Interviewer: The target is the ribonuclease P protein component from candidate division TM6 bacterium RIFCSPHIGHO2_12_FULL_32_22.

Target sequence: MKNRASQFFQFEKREAKEFFRKARSRKKIKGLEILLAPNFLDYGRLLVITPRRAGNAPQRNLIRRRLKHIFFEDKLYEQPFDCVVIVSKDAINLTFQELKEILHEIINNAKKNSQ

Starting nanobody sequence: QVQLVESGGGLVQPGGSLRLSCAASGSISRIYARGWYRQAPGKQRELVAHIYSNGYLEYADSVKGRFTISRDNAKNTVYLQMNSLKPEDTAVYYCNEETPVRRGGSPYSYDTYDSWGQGTQVTVSS

Modelled complex:
């Protein structure tokens, strides 16, 4: 039985590949590439991709953890999108508040396009 | 197997309106998206509008504000209301359904397959 938090972060590698083909919004901002597609399940999911070139393991783990925290605590899984965030080295030093503002802005802008 | 049957196409003057219907029969499986594509002679098939299972709507930029997609779940039918039609809208319109590929034990995935209707001609004569 899955706990509530873990379900929002479960992507299979194959799902992510097909997600890229289905993405309806793609934005690059401050070293983040953020892709959105209408959610497949009854809730939104987040996948954070941190290539080795984006930073060392502690740096990559920190930004991944912060993005997951924002997604869960701000209830972004209630929005109509699954979200993939690809981190580059230019984003590794973004502050928590900057990450929060960016993620909210991207999701809100995508919602404006639905009607 | 899902069967999609379009109706409502025809000949209309510029500025006119048409309403396309697409009735689905067969499978009860979960649906990711339903909607419409079109193909004009010599051009690639392009998305016109989708309605997703979660209610999210998607339109091609060229039809935003003029076309409205809607659904009647009780009838398994999707509609495309096309207003302010232009000669550039002339095409064969295809009903489309994206259905998830089921894999045992896994969460649902974005891996989908497309089903298509036979198409209905829309002609906007200048």
């Amino acid at each position: 039985m899955k706990n509530r938090a873990s379900q929002f972060f479960q992507f299979e590698k194959r799902e992510a590949k097909e997600f890229f083909r289905k993405a309806r919004s793609r934005k690059k901002i401050k070293g983040l590439e953020i892709l959105l597609a209408p959610n497949f399940l009854d809730y939104g999911r987040l996948l954070v991709i941190t290539p080795r070139r984006a930073g060392n393991a502690p740096q990559r783990n920190l930004i991944r953890r912060r993005l997951k925290h924002i997604f869960f605590e701000d209830k972004l899984y209630e929005q109509p999108f699954d979200c993939v965030v690809i981190v580059s080295k230019d984003a590794i030093n973004l502050t928590f508040q900057e990450l929060k503002e960016i993620l909210h802005e991207i999701i809100n802008n995508a919602k404006k396009n639905s009607q | 197997q899902v069967q999609l049957v379009e109706s409502g196409g025809g000949l209309v003057q510029p500025g006119g309106s048409l309403r396309l219907s697409c009735a689905a029969s067969g499978s009860i499986s979960r649906i990711y998206a339903r909607g419409w594509y079109r193909q004009a002679p010599g051009k690639q098939r392009e998305l016109v509008a989708h309605i997703y299972s979660n209610g999210y709507l998607e339109y091609a930029d060229s039809v935003k504000g003029r076309f409205t997609i809607s659904r009647d779940n009780a009838k398994n039918t999707v509609y495309l209301q096309m207003n302010s039609l232009k000669p550039e809208d002339t095409a064969v319109y295809y009903c489309n359904e994206e259905t998830p590929v089921r894999r045992g034990g896994s969460p649902y995935s974005y891996d989908t397959y497309d089903s298509w209707g036979q198409g209905t001609q829309v002609t906007v004569s200048s």

Designer: Every structure and binding effect here is a computer prediction, not a measurement.

Interviewer: Numbering each chain sequentially, the first round changes the binder's tyrosine 56 to leucine, in CDR2. What happens?

Designer: It is a predicted loss. Tyr56 rests against the target's Pro38, Phe81 and Ser114, whereas the leucine variant has no reliable placement on the target. The broad ring may help hold this version of the binder in place. The starting design remains the incumbent, the one to beat.

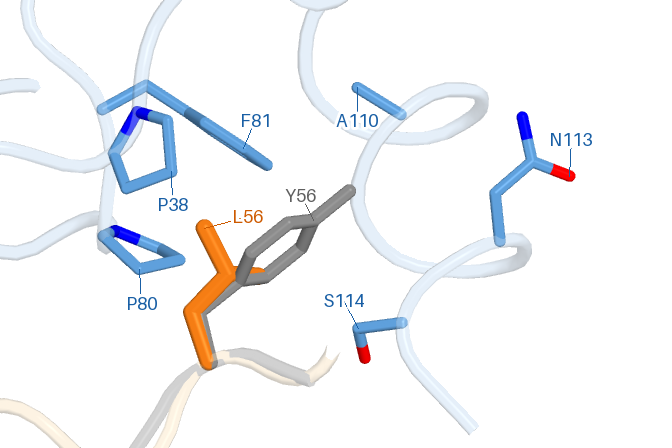
Tyrosine 56 to leucine, overlaid on the earlier pose, with the old side chain gray, the new one orange and target residues, including Pro38, Phe81 and Ser114, blue. Throughout, dashed lines are the polar contacts of just the one model drawn; the description keeps to bonds found in a majority of the models.

Interviewer: What about proline 100 to phenylalanine, in CDR3?

Designer: The variant is less likely to bind, by the model. Pro100 lies against the target's Phe40, and after the swap the complex is uncertain. Phenylalanine is bulkier and restrains the backbone less, either of which could disturb the loop. Proline stays.

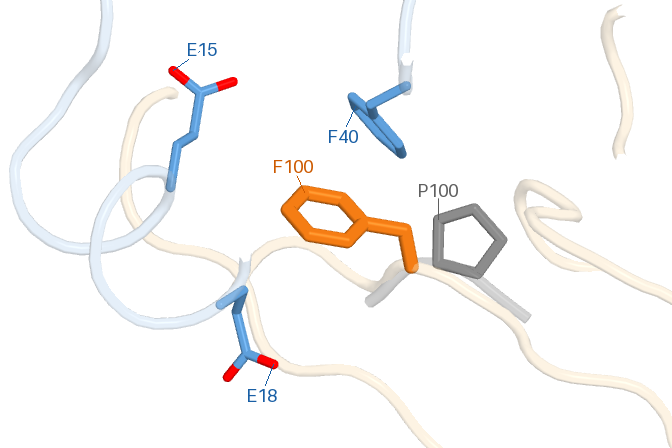
Proline 100 to phenylalanine, with target Glu15, Glu18 and Phe40.

Interviewer: Further along CDR3, how does tyrosine 110 to histidine fare?

Designer: That brings a predicted loss, so tyrosine is kept. Tyr110 nestles among the target's Glu18, Phe19, Lys22, Phe40 and Asp82, hydrogen bonding to Asp82 and the backbone of Pro38. Histidine yields no dependable structure of the complex. Its smaller ring probably cannot both fill that space and reach those partners.

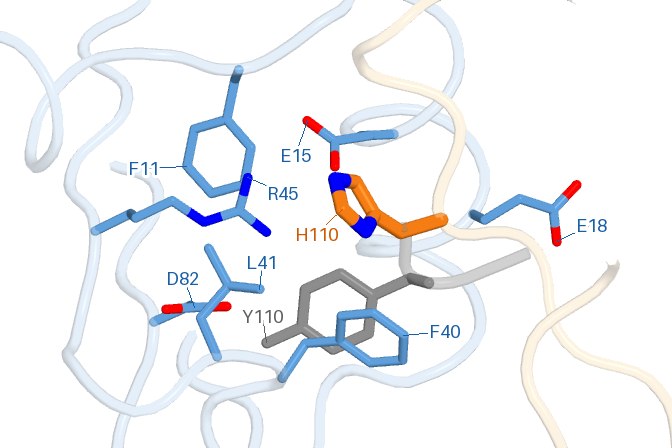
Tyrosine 110 to histidine, overlaid on the earlier pose, with target Glu18, Phe40 and Asp82.

Interviewer: And threonine 112 to glutamine, in the same loop?

Designer: The prediction is a loss. Thr112 touches and hydrogen bonds to Lys22 on a target helix. Glutamine can also form hydrogen bonds but may be too long here, though the variant's placement is too doubtful to tell. The incumbent stands.

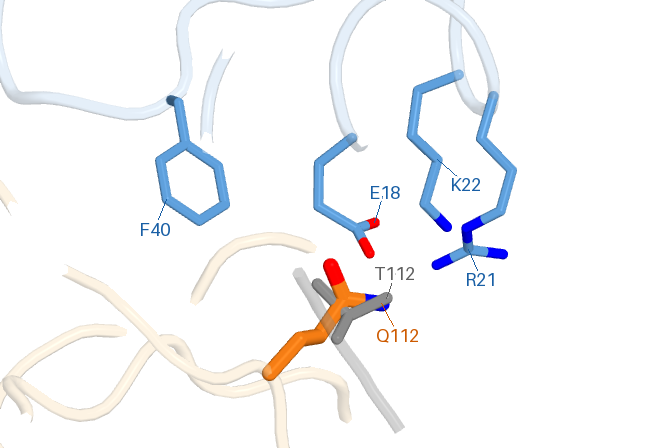
Threonine 112 to glutamine, with target Glu18, Lys22 and Phe40.

Interviewer: Back in CDR2, what does tyrosine 56 to histidine do?

Designer: By the model, it makes binding less likely, and it is dropped. No clear binding arrangement emerges. The target's Pro38 and Phe81 offer tyrosine a nonpolar surface, which plausibly suits the more polar histidine less well.

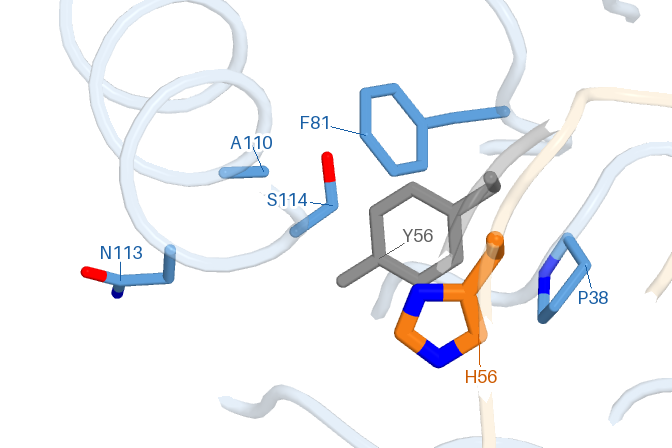
Tyrosine 56 to histidine, with target Pro38, Phe81 and Ser114.

Interviewer: How about tyrosine 110 to arginine?

Designer: A predicted loss, leaving the incumbent unchanged. The arginine variant cannot be placed with confidence. Arginine might seem a match for the target's acidic Glu18 and Asp82, but tyrosine also meets the target's Phe19 and Phe40. Together with the histidine result, this suggests the site favors a large aromatic ring tipped with a hydroxyl.

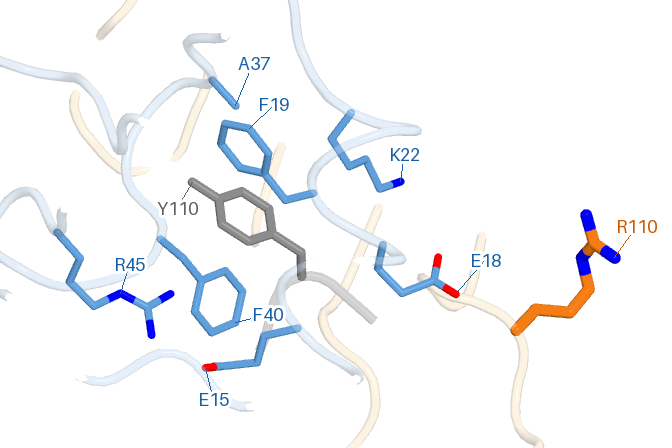
Tyrosine 110 to arginine, overlaid on the earlier pose, with target Glu18, Phe19, Lys22 and Phe40.

Interviewer: Next door, what comes of aspartate 111 to arginine?

Designer: This is a predicted gain, and the variant becomes the incumbent. Asp111 presses against the target's Glu18, putting negative charges close together. Arg111 keeps the contact without that repulsion, which is the likely benefit, since no salt bridge appears. Elsewhere, the binder's Asn54 picks up a contact with the target's Pro80.

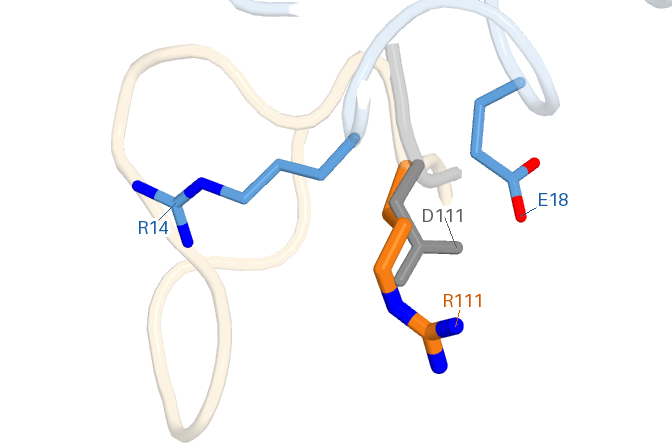
Aspartate 111 to arginine, with target Arg14 and Glu18.

Interviewer: With Arg111 in place, what about tyrosine 56 to asparagine?

Designer: That design is far less likely to bind, by the model, and is discarded. It has no trustworthy pose to inspect, but a short polar amide presumably covers the target's Pro38 and Phe81 poorly compared with tyrosine.

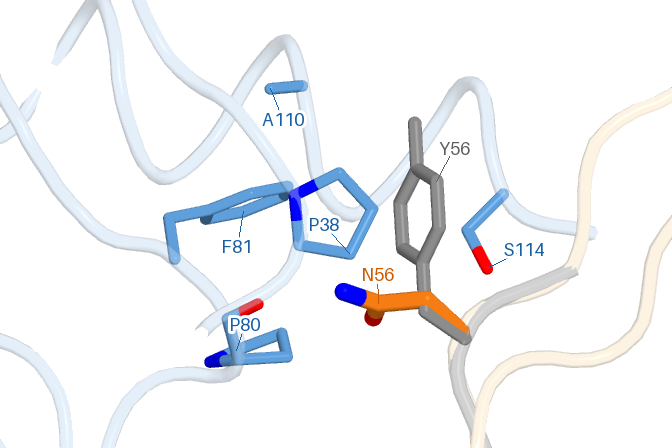
Tyrosine 56 to asparagine, overlaid on the earlier pose, with target Pro38, Pro80 and Phe81.

Interviewer: The next round repeats tyrosine 56 to leucine, now alongside Arg111. What is the result?

Designer: This time it is a predicted gain, and Leu56 is carried forward. Leucine keeps tyrosine's contacts with the target's Pro38, Phe81 and Ser114 and adds Pro80, while the binder's Leu57 gains a backbone-to-backbone hydrogen bond with Ser114. Only Arg111 distinguishes this from the first round. Perhaps easing the repulsion in CDR3 steadies the complex enough for leucine to settle onto the nonpolar patch. A swap's value can depend on the rest of the binder.

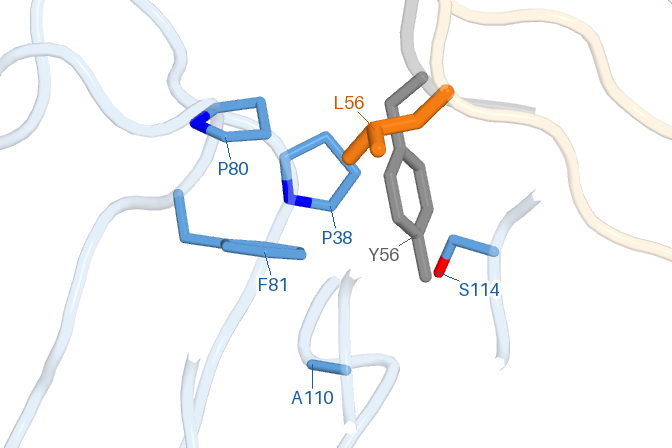
Tyrosine 56 to leucine, with target Pro38, Pro80, Phe81 and Ser114.

Interviewer: Also in CDR2, how does glutamate 58 to tryptophan turn out?

Designer: It gives a large predicted gain and joins the incumbent. Glu58 touches Arg24, on a target strand, and forms a salt bridge with it. Trp58 gives up the bridge but still lies against Arg24. A broad aromatic ring can pair well with arginine's flat, charged group, which may explain the result. The binder's Tyr108 also gains contact with the target's Arg45, including a hydrogen bond from its own backbone, so the benefit may not be purely local.

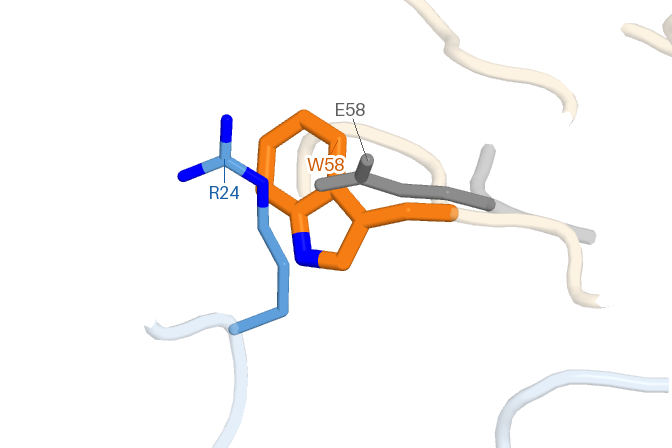
Glutamate 58 to tryptophan, with target Arg24.

Interviewer: Moving to CDR1, what does tyrosine 32 to serine do?

Designer: The predicted loss is large, so tyrosine stays. Tyr32 fits against the target's Lys22, Pro38 and Phe40 and hydrogen bonds to the Pro38 backbone. Serine only grazes Phe40, and the binder shifts. Its Ile31, Ala33 and Tyr52 now meet that phenylalanine, but its Arg30 loses a hydrogen bond to the Phe40 backbone, and its Asn54 loses those to the target's Asn39 and Pro80 backbone. The ring seems to position the surrounding interface.

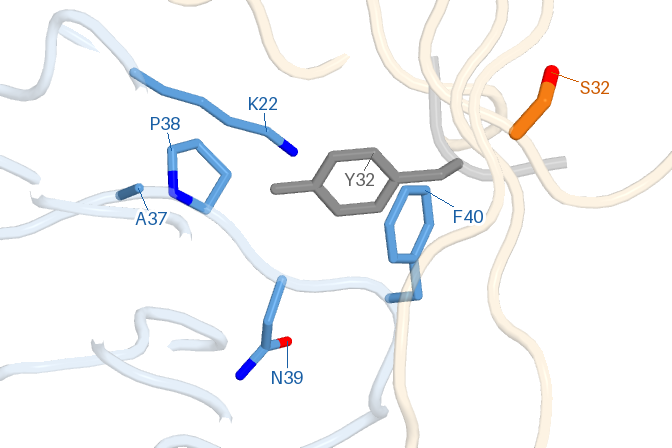
Tyrosine 32 to serine, with target Lys22, Pro38 and Phe40.

Interviewer: And leucine 57 to serine, in CDR2?

Designer: Predicted binding is about the same, and the incumbent keeps leucine. Either residue bonds through its backbone to the backbone of the target's Ser114, so the side chain probably matters little. The binder's Tyr108 loses its backbone hydrogen bond to the target's Arg45 without evident cost.

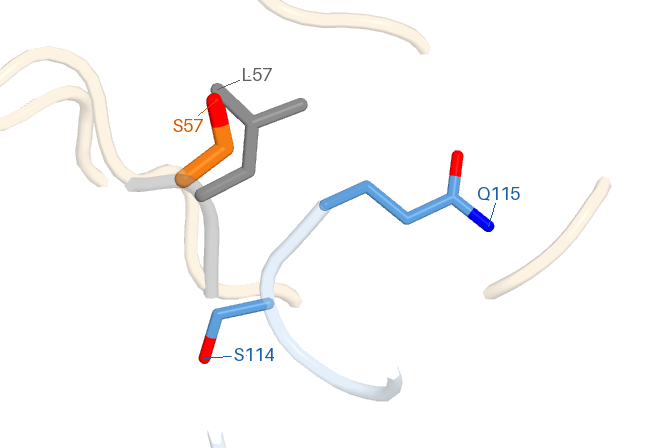
Leucine 57 to serine, with target Ser114 and Gln115.

Interviewer: What follows from tyrosine 108 to proline, in CDR3?

Designer: Essentially no predicted change, and the swap is not adopted. Tyr108 touches the target's Gln10, Leu41 and Arg45, with hydrogen bonds to Gln10 and Arg45. Proline retains only the Leu41 contact. The contacts do not explain why that costs so little.

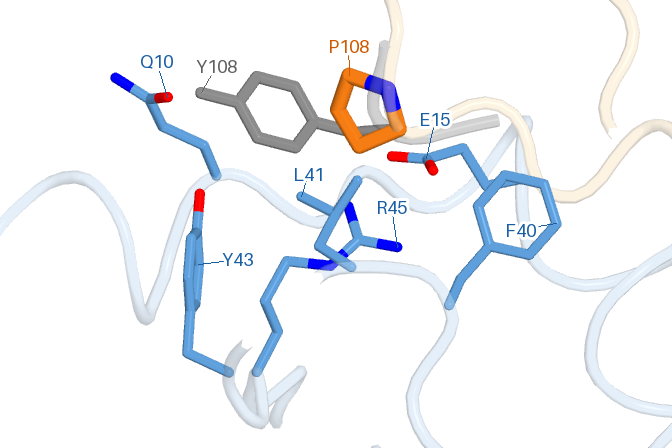
Tyrosine 108 to proline, with target Gln10, Leu41 and Arg45.

Interviewer: Nearby, how about serine 106 to glycine?

Designer: The variant is about as likely to bind, by the model. Ser106 merely brushes the target's Glu15, and glycine makes no lasting contact, so there seems little to lose. Serine remains.

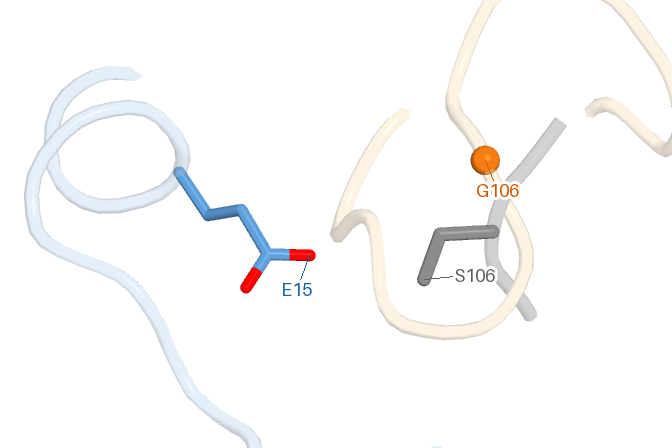
Serine 106 to glycine, with target Glu15.

Interviewer: What happens with leucine 56 to glycine?

Designer: A large predicted loss follows, and leucine is retained. Glycine removes the side chain that covers the target's Pro38, Pro80, Phe81 and Ser114, and no convincing complex emerges. Like the histidine and asparagine swaps, this points to a need for nonpolar bulk here.

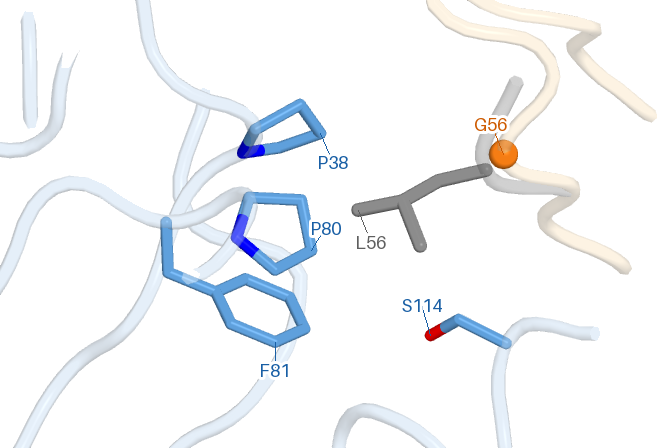
Leucine 56 to glycine, overlaid on the earlier pose, with target Pro38, Pro80, Phe81 and Ser114.

Interviewer: In CDR3 again, what about threonine 112 to aspartate?

Designer: By the model, binding becomes much less likely, so the incumbent holds. Thr112 hydrogen bonds to the target's Lys22 and leans on both Lys22 and Phe40. Aspartate loses these contacts and puts its negative charge near the target's Glu18, probably recreating the kind of repulsion seen with the binder's Asp111. The binder's Tyr108 also lets go of the target's Gln10 and loses its hydrogen bond to Arg45.

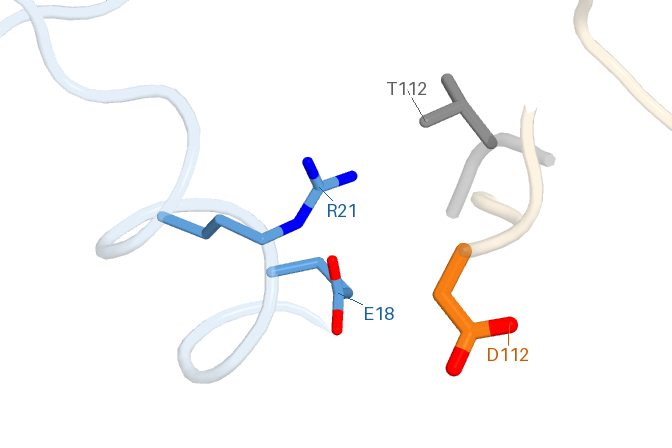
Threonine 112 to aspartate, with the earlier binder overlaid on the new pose, beside target Glu18 and Arg21.

Interviewer: How does tyrosine 32 to leucine fare in CDR1?

Designer: It is a large predicted loss and is set aside. Where tyrosine sits against the target's Lys22, Pro38 and Phe40, leucine leaves the binder's position unresolved. It has neither a ring nor a hydroxyl to offer the Pro38 backbone, so nonpolar bulk alone appears insufficient here.

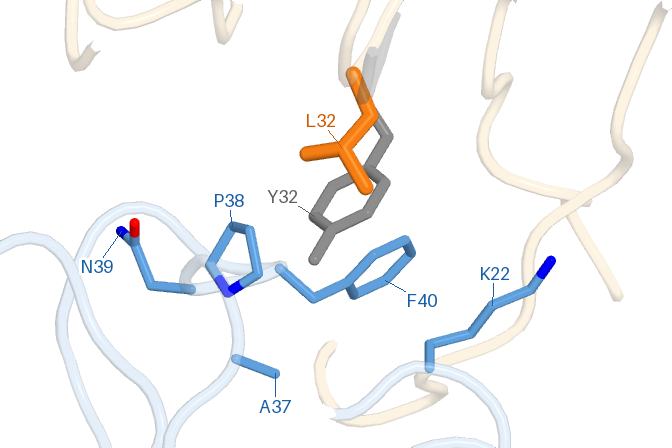
Tyrosine 32 to leucine, with target Lys22, Pro38 and Phe40.

Interviewer: And leucine 57 to asparagine, in CDR2?

Designer: The prediction is roughly level, and leucine stays. As with serine, the backbone hydrogen bond to the target's Ser114 survives, supporting the idea that this position works through its main chain.

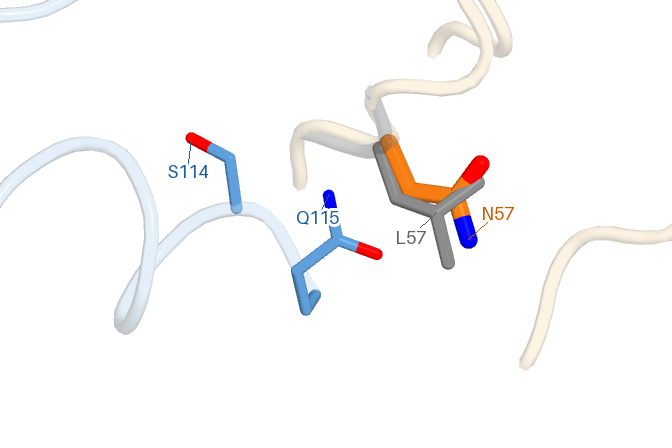
Leucine 57 to asparagine, with target Ser114 and Gln115.

Interviewer: Which design comes out best overall?

Designer: The incumbent carrying aspartate 111 to arginine, tyrosine 56 to leucine and glutamate 58 to tryptophan. By the model, it is far more likely to bind than the starting nanobody, and its interface is predicted with confidence.

Final sequence: QVQLVESGGGLVQPGGSLRLSCAASGSISRIYARGWYRQAPGKQRELVAHIYSNGLLWYADSVKGRFTISRDNAKNTVYLQMNSLKPEDTAVYYCNEETPVRRGGSPYSYRTYDSWGQGTQVTVSS

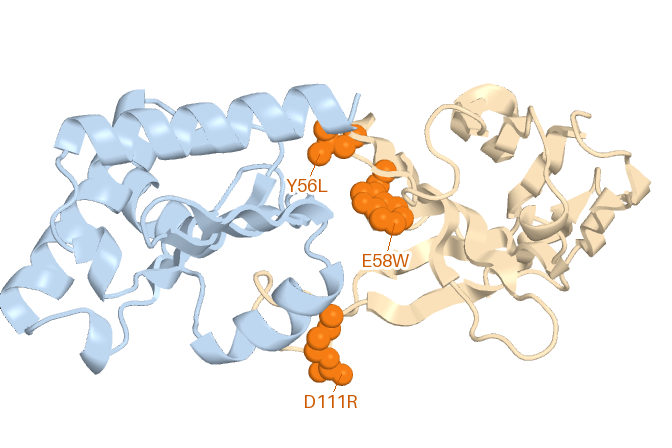
The whole final complex, with the target pale blue, the binder pale orange and the side chains that differ from the start as orange spheres.

Interviewer: So what does this target want from a binder?

Designer: The predictions favor aromatic and nonpolar side chains around the target's Pro38 and Phe40, supported by hydrogen bonds. The binder's Tyr32 and Tyr110 appear to be anchors, each combining a broad ring with hydrogen bonding, and neither tolerates the replacements tried. Binder position 56 needs nonpolar bulk against the target's Pro38 and Phe81, with leucine preferred to tyrosine once Arg111 is present. At binder position 58, tryptophan against the target's Arg24 is strongly favored over a salt-bridging glutamate.

In the binder's CDR3, the predictions prefer arginine to aspartate at 111, compact threonine at 112, and proline to phenylalanine at 100. They argue against negative charge near the target's Glu18, against small or strongly polar residues at binder position 56, and against giving up either anchoring tyrosine. Binder positions 57, 106 and 108 look more forgiving, accepting the swaps tried with little predicted gain or loss.